A histidine in a loop between helices marks the binding site on this target, a LuxR C-terminal-related transcriptional regulator from an unclassified Pseudomonas. The binder is a nanobody. All structures and binding outcomes here come from computation, not from experiment.

Target sequence: MEWHCRPSDPGLAGWAGKASVPCADSPSAALAQLSRRELSVLQMIARGLRNQDIAEHLHLSLHTVKSHAQRINVKLGVSSRVQAVVRAKELSLIG

Starting nanobody: QVQLQESGGGLVQAGGSLRLSCAVSGSDFSNYSVGWYRQAPGKQREFVASIWYDGDTDYRDSVKGRFTISRDNAKNTVYLQMNSLKPEDTAVYYCNAKLIILGPTIEIYSYWGQGTQVTVSS

A model of the two together, with the target as the first chain:
């Protein structure tokens, strides 16, 4: 029960007023599939940070960052970091 | 102004236990994610454990099962319970608090404590 288009979700509240914010009844059901940690990792990947830097920025172990990156690829249906960023932009998960 | 104070360090024999505290003042702690890091002499600082604002935790592999991180939002404090301590756990332990704000562009605000020494004798 964690999919929301609710403005009360603090992790997504800043996105609810944006034209590109995905919703459950939109092509970006992918936002509902990504956890808040996964979205955080994806945003750092899109900024070009290496996994070691992402880990430090997000209070995560390097192992956990790699695990999240792999899950992101699976959920987005891609097989590489570059593909993940392109797909995420197509789905409006990142700006 | 957000300030962090670590406490609970000291000298302990191998196999012993310590509990570190990180008290956060100057802001409402409940939205912060907190990590513990450590640095031994001549080594790079390394991640130990974290607890996010929603209660999710993560650990460095070498401390899993021995260390437990927890938070008490009413006291604005994060705890690191360290059991089965080994000489290689000897380091200065630092807490770091981050406010992580998701949006189209992620924003992170970060604050460090001054550290507390942990020494594990063999």
């Amino acid at each position: 029960m964690e999919w929301h288009c609710r403005p009360s979700d603090p992790g997504l509240a800043g996105w609810a007023g944006k034209a590109s914010v995905p919703c459950a009844d939109s092509p970006s059901a992918a936002l509902a599939q990504l956890s808040r940690r996964e979205l955080s990792v994806l945003q750092m990947i899109a900024r070009g940070l290496r996994n070691q830097d992402i880990a430090e920025h997000l209070h995560l172990s390097l192992h956990t960052v790699k695990s999240h990156a792999q899950r992101i690829n699976v959920k987005l249906g891609v097989s590489s970091r570059v593909q993940a960023v392109v797909r995420a932009k197509e789905l409006s998960l990142i700006g | 102004q957000v300030q962090l104070q670590e406490s609970g360090g000291g000298l302990v024999q191998a196999g012993g236990s310590l509990r570190l505290s990180c008290a956060v003042s100057g802001s409402d702690f409940s939205n912060y994610s907190v990590g513990w890091y450590r640095q031994a002499p001549g080594k790079q600082r390394e991640f130990v454990a974290s607890i996010w604002y929603d209660g999710d935790t993560d650990y460095r592999d070498s401390v899993k099962g021995r260390f437990t991180i927890s938070r008490d939002n009413a006291k604005n404090t994060v705890y690191l319970q360290m059991n089965s301590l080994k000489p290689e756990d000897t380091a200065v332990y630092y807490c770091n608090a981050k406010l992580i704000i998701l949006g189209p562009t992620i924003e992170i605000y970060s604050y460090w404590g001054q550290g507390t020494q942990v020494t594990v004798s063999s």

Numbering runs sequentially along each chain, without an antibody scheme. The histidine is the target's H59, initially hydrogen-bonded by the binder's G35, Y37, S50 and N96. Each round makes substitutions in the working design, the best nanobody so far.

What does S33→N do in CDR1, where the serine only grazes the target's H59? It is predicted to weaken binding sharply, and the model cannot place the nanobody reliably. So faint an original contact does not explain the loss.

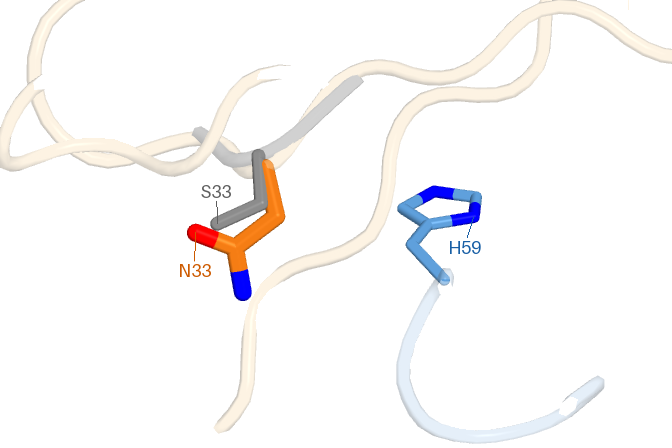
S33→N beside the target's H59, with the old side chain gray, the new one orange and target residues blue. Each close-up shows one of several predicted models, with close polar atoms joined by dashes; the discussion ignores those that don't recur across predictions.

How does G35→T + T57→K + I108→N fare? G35's backbone hydrogen-bonds to the target's H59, T57 brushes its R37, and I108 rests against its M44 and H57. The variant is a much poorer predicted binder, with no dependable pose. Threonine may crowd the histidine and asparagine may forfeit a nonpolar contact, but the effects cannot be separated.

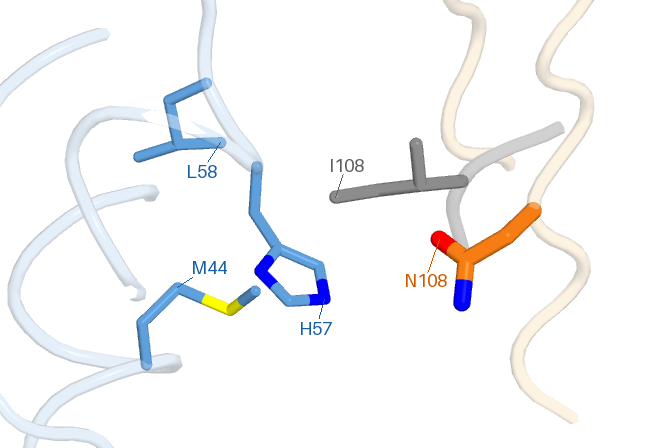
I108→N near the target's M44, H57 and L58.

What about P104→K, replacing a CDR3 proline that lies against the target's W15? Predicted binding weakens greatly, and no convincing complex forms. In this version of the loop, proline's rigidity or its contact with the tryptophan may matter.

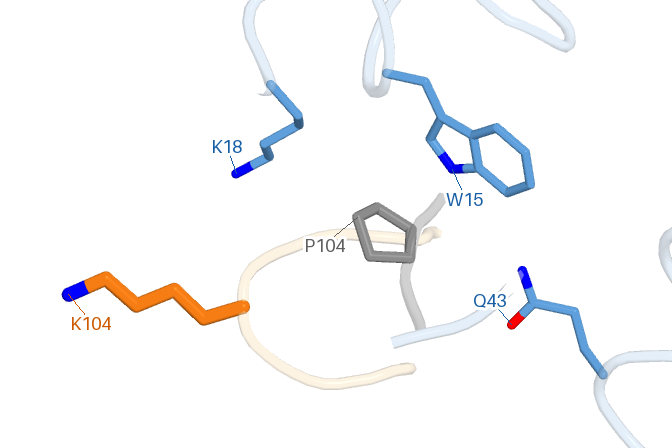
P104→K with the target's W15, K18 and Q43.

What follows from W52→A + L102→N + G103→E? W52 covers the target's R37, L58 and L60 and hydrogen-bonds to L58's backbone. L102 touches the target's R36 and S40, and G103's backbone bonds to its Q43. This is a far poorer predicted binder, and its placement is uncertain. Losing two large nonpolar side chains is a plausible cause, though neither is tested alone.

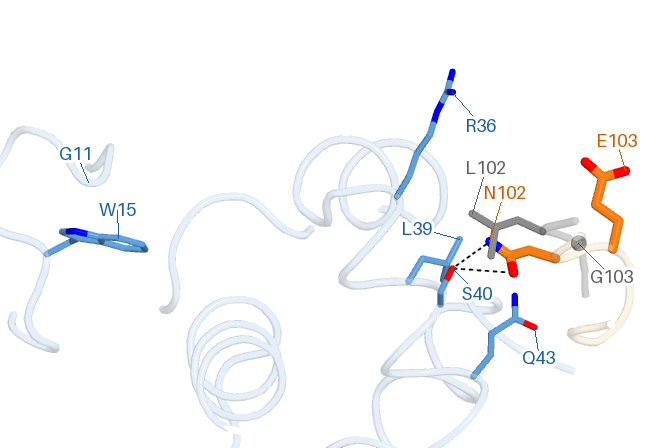
L102→N + G103→E among target residues including R36, L39, S40 and Q43.

How does CDR3 respond to T105→Y, where the threonine scarcely reaches the target's Q43? The substitution is predicted to weaken binding severely, leaving no trustworthy pose. The ring might disturb the loop, but the contacts offer no clear explanation.

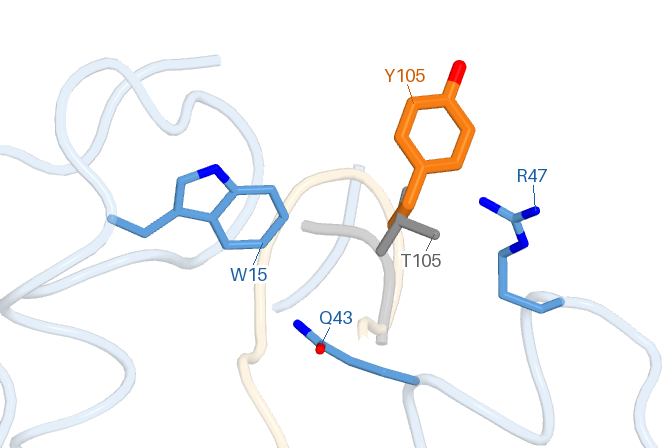
T105→Y near the target's W15, Q43 and R47.

What happens with S33→N + L102→F + G103→Q? The old residues respectively skim the target's H59, lean on its R36 and S40, and make a backbone hydrogen bond to its Q43. The combination is predicted to strengthen binding and becomes the working design.

F102 sits against the target's S40 and Q43, while N33 and Q103 make only glancing contact. The binder's T57 gains a backbone bond to the target's R37, D58 reaches L60, and I106 shifts from S40 to R47. The backbone bonds from the binder's G35, position 103 and I106 disappear. The interface seems to resettle, and since S33→N alone was harmful, its effect apparently depends on context.

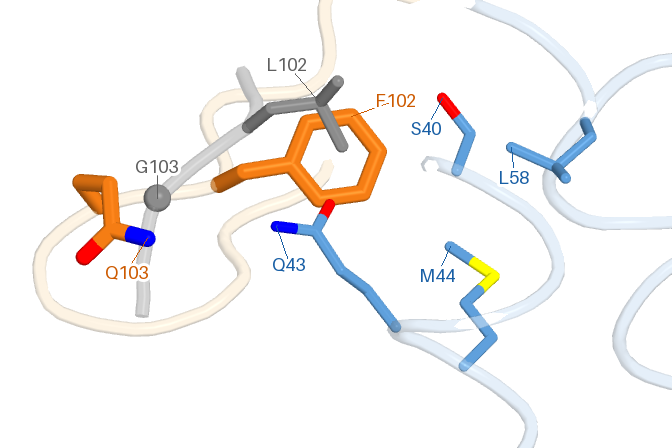
L102→F + G103→Q with the target's S40, Q43, M44 and L58.

Where does D56→E + F102→I + Q103→Y + I106→D lead? D56's backbone bonds to the target's R37, F102 meets its S40 and Q43, Q103 just reaches Q43, and I106 lies on its M44 and R47. Predicted binding falls steeply, with no reliable structure. Putting a charge against methionine could be costly, although any of the substitutions might contribute.

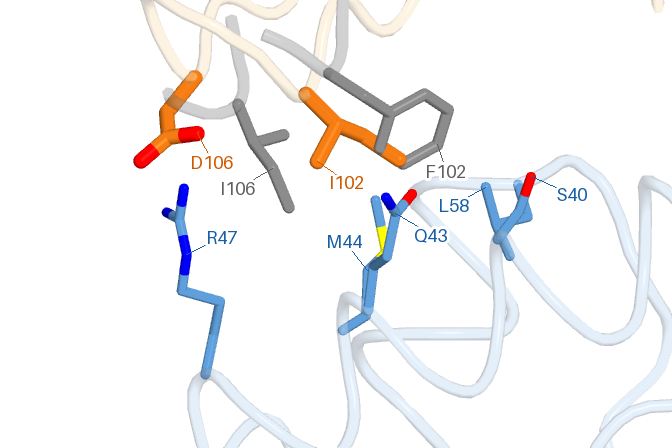
F102→I + I106→D near the target's S40, Q43, M44 and R47.

What is the effect of S50→L + Y59→Q + I108→L? S50 touches the target's H59 and hydrogen-bonds to its backbone, the binder's Y59 grazes the target's S61, and I108 contacts its H57. The result is a much poorer predicted binder that the model cannot position with confidence. One suspect is leucine at 50, which adds bulk beside the histidine and lacks serine's hydroxyl.

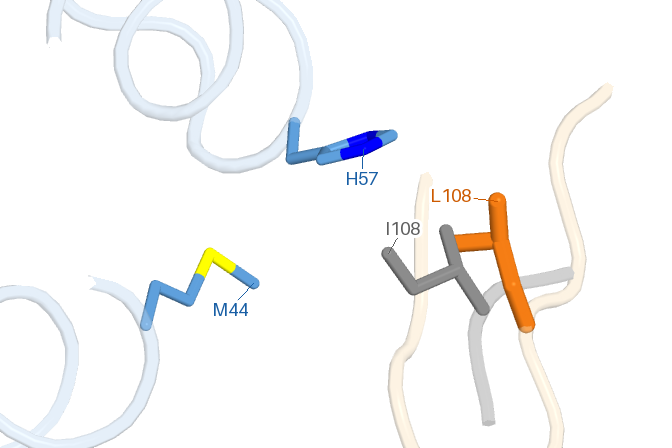
I108→L beside the target's M44 and H57.

And D54→S + T57→S + A97→L + K98→V? D54 forms a salt bridge with the target's R36, and T57's backbone bonds to its R37. A97 brushes the target's H59, while K98 lies along H57 and H59 and bonds to E56's backbone. These substitutions are predicted to weaken binding greatly, and the pose is unresolved. The missing salt bridge or added bulk at 97 could be responsible.

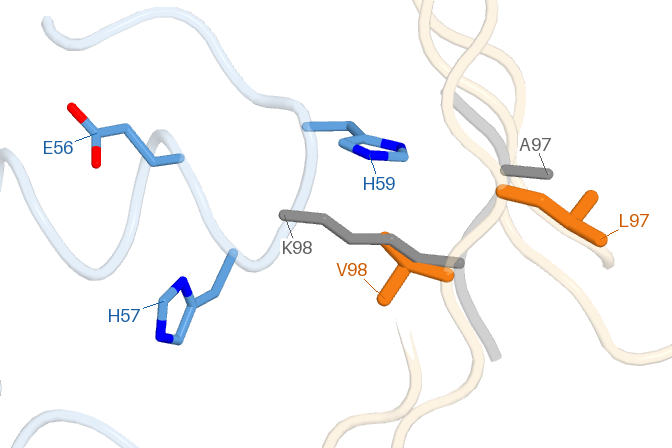
A97→L + K98→V near the target's E56, H57 and H59.

What does F102→I do by itself, where the ring rests on the target's S40 and Q43? It makes a far poorer predicted binder, without a credible pose. Both leucine and phenylalanine have served here, so nonpolar character alone seems insufficient. Isoleucine branches next to the backbone, which may suit this loop badly.

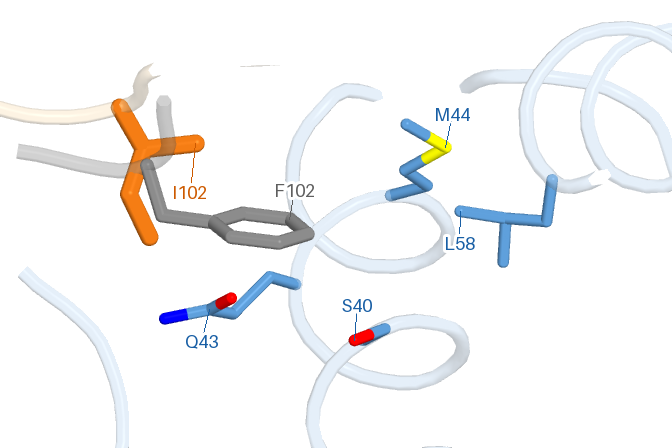
F102→I with the target's S40, Q43, M44 and L58.

How does V34→M + I100→G + Q103→A + I108→L turn out? V34 lightly touches the target's H59, I100 its H57 and L58, and Q103 its Q43, while I108 sits firmly on H57. Predicted binding weakens by a wide margin.

M34 and A103 remain peripheral, G100 has no lasting contact, and L108 only skims the target's H57. The binder's K98 gains a bond to that histidine's backbone, but F102 leaves the target's S40. Looser CDR3 packing is a likely reason.

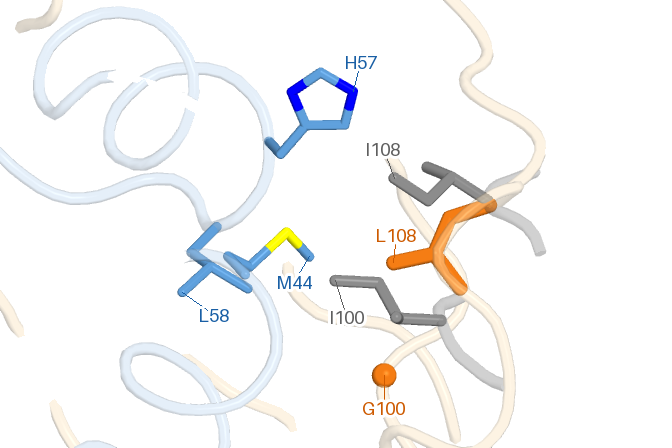
I100→G + I108→L near the target's M44, H57 and L58.

What comes of D56→Y in CDR2, where the aspartate bonds to the target's R37 through its backbone? The variant is a better predicted binder and takes over as the working design.

Y56 lies against the target's R37 and L60. The binder's D54 gains a salt bridge to R37, while T57 loses its backbone bond there. An aromatic ring suits both arginine's flat charged group and leucine's nonpolar surface, which probably explains the gain.

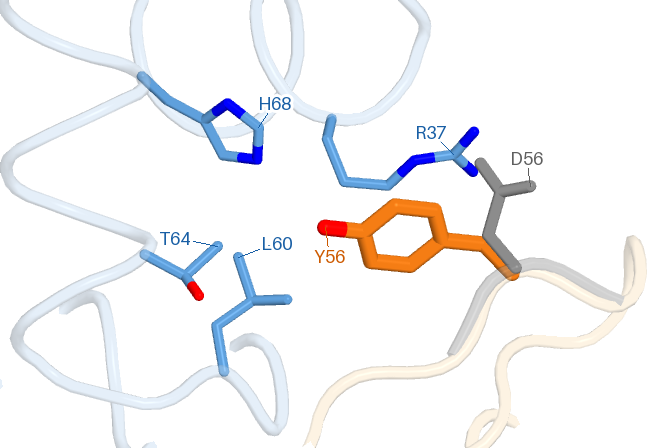
D56→Y with the target's R37, L60, T64 and H68.

What does V34→D + Y53→R + Y56→W + I108→V bring? V34 and Y53 are at the fringes of the target's H59 and R36 respectively, Y56 covers its R37 and L60, and I108 meets its H57. The set is predicted to weaken binding drastically, and no dependable complex emerges. Aspartate at 34 may bury a charge in the nanobody's core, and arginine at 53 may repel the target's arginines, so tryptophan cannot be judged separately.

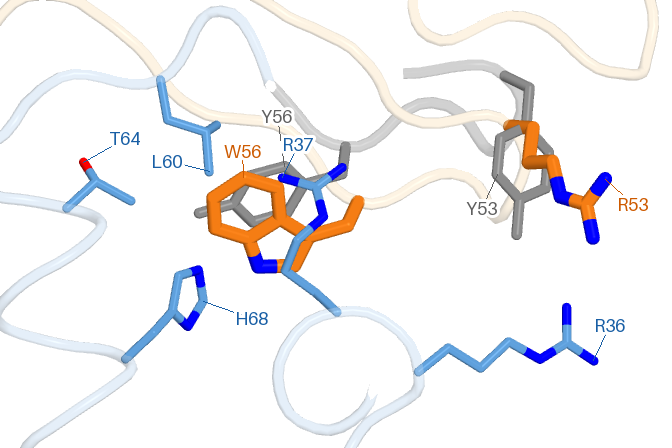
Y53→R + Y56→W near target residues including R36, R37 and L60.

How about Y53→N + Y56→S + F102→G + I106→V? Y53 grazes the target's R36, and Y56 rests on its R37 and L60. F102 now spans the target's S40, Q43 and M44, with a backbone bond to R47, and I106 touches M44 and R47. This nanobody is a much poorer predicted binder.

N53 remains marginal, S56 hydrogen-bonds to the target's R37, G102 holds no steady contact, and V106 keeps only M44. The binder's T57 regains its bond to R37, but D54 loses its salt bridge there and I100 leaves the target's L58. The new hydrogen bonds apparently cannot replace so much packing.

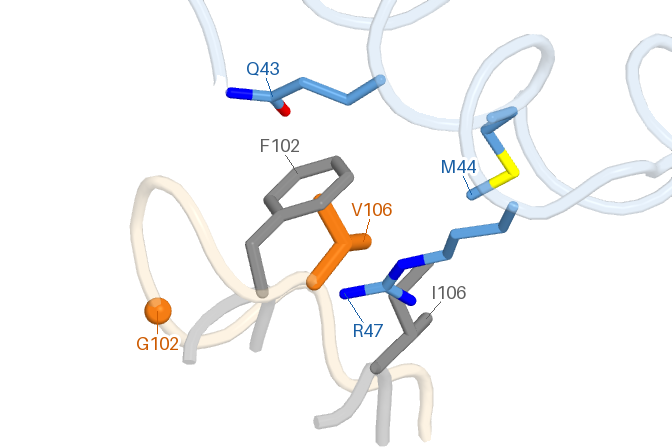
F102→G + I106→V beside the target's Q43, M44 and R47.

What results from N96→S + K98→A + F102→L + P104→K? N96 presses on and hydrogen-bonds to the target's H59, and K98 touches its H57, H59 and E56 backbone. F102 covers the helix around the target's Q43, and P104 barely reaches its R47. Together they are predicted to strengthen binding, and this becomes the working design.

S96 keeps the hydrogen bonds to the target's H59, while A98 nearly withdraws. L102 nestles among the target's R36, L39, S40 and Q43. K104 bonds through its backbone to Q43 and also bonds to the backbone of the target's S92. The binder's Y37, W52 and D58 gain contacts with the target's E56, H59 and S61 respectively, while F47 leaves H59, D58 leaves L60, and D54 loses its bridge to R36. No single substitution can take the credit, but the reshaped loop may accommodate a lysine that was harmful alone.

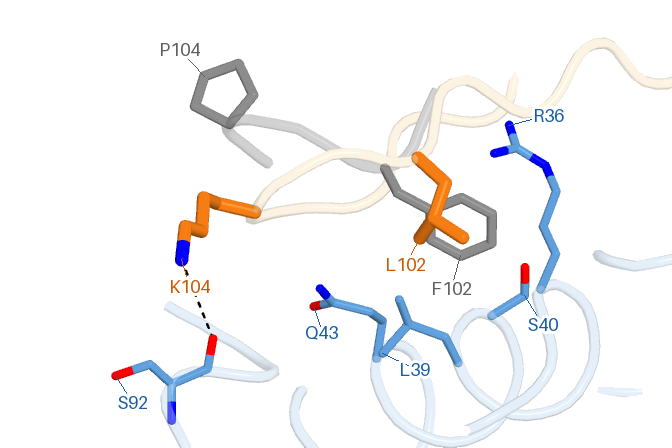
F102→L + P104→K with the target's R36, L39, S40, Q43 and S92.

What does G35→S do, now that this CDR1 glycine hardly touches the target's H59? It is predicted to weaken binding greatly. S35 touches and hydrogen-bonds to the histidine, and the binder's A98 also settles against it, but Y37 loses its hold on that histidine and its packing against the target's E56. The serine seems to displace a more valuable partner, and crowding would fit the earlier threonine variant too.

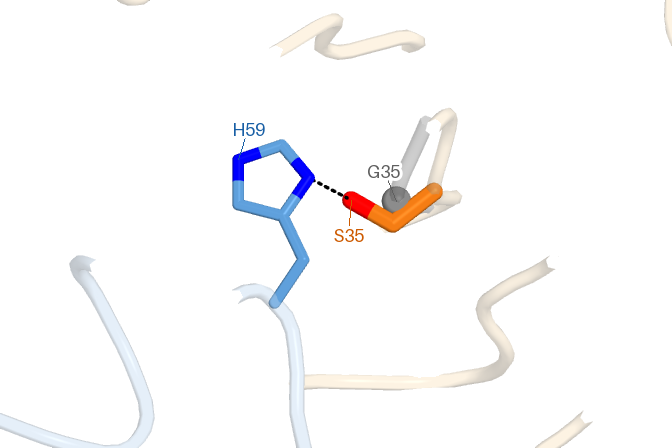
G35→S beside the target's H59.

The best design overall carries S33→N + D56→Y + N96→S + K98→A + G103→Q + P104→K, with leucine restored at 102. It is a far better predicted binder than the start, with a confidently modelled interface.

Its sequence: QVQLQESGGGLVQAGGSLRLSCAVSGSDFSNYNVGWYRQAPGKQREFVASIWYDGYTDYRDSVKGRFTISRDNAKNTVYLQMNSLKPEDTAVYYCSAALIILQKTIEIYSYWGQGTQVTVSS

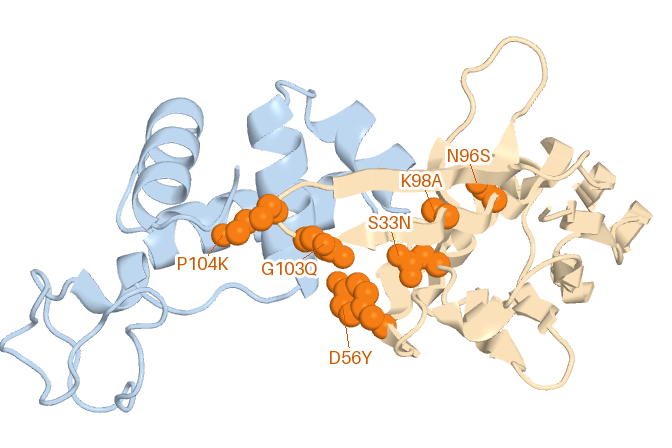
The final complex, with the target pale blue, the binder pale orange and side chains that differ from the start as orange spheres.

What does this target want from a binder? At its H59, the predictions favor hydrogen bonds from the binder's Y37, S50 and S96, with glycine at 35 leaving room. On either side, the binder's R45 pairs with the target's E56, and D58 bonds to the target's S61 and T64. The target's R37, L58 and L60 suit aromatic cover from W52 and Y56, with F47 also on L60 and the acidic D54 beside R37. Along the target's helix from R36 to R47, the favored partners are leucine or phenylalanine at 102 and isoleucine at 106, flanked by I100 and I108, although those isoleucines are never tested singly.

The predictions argue against isoleucine at 102, tyrosine at 105, added bulk at 35 and shrinking several packing residues at once. They favor N33 and K104 only alongside other substitutions.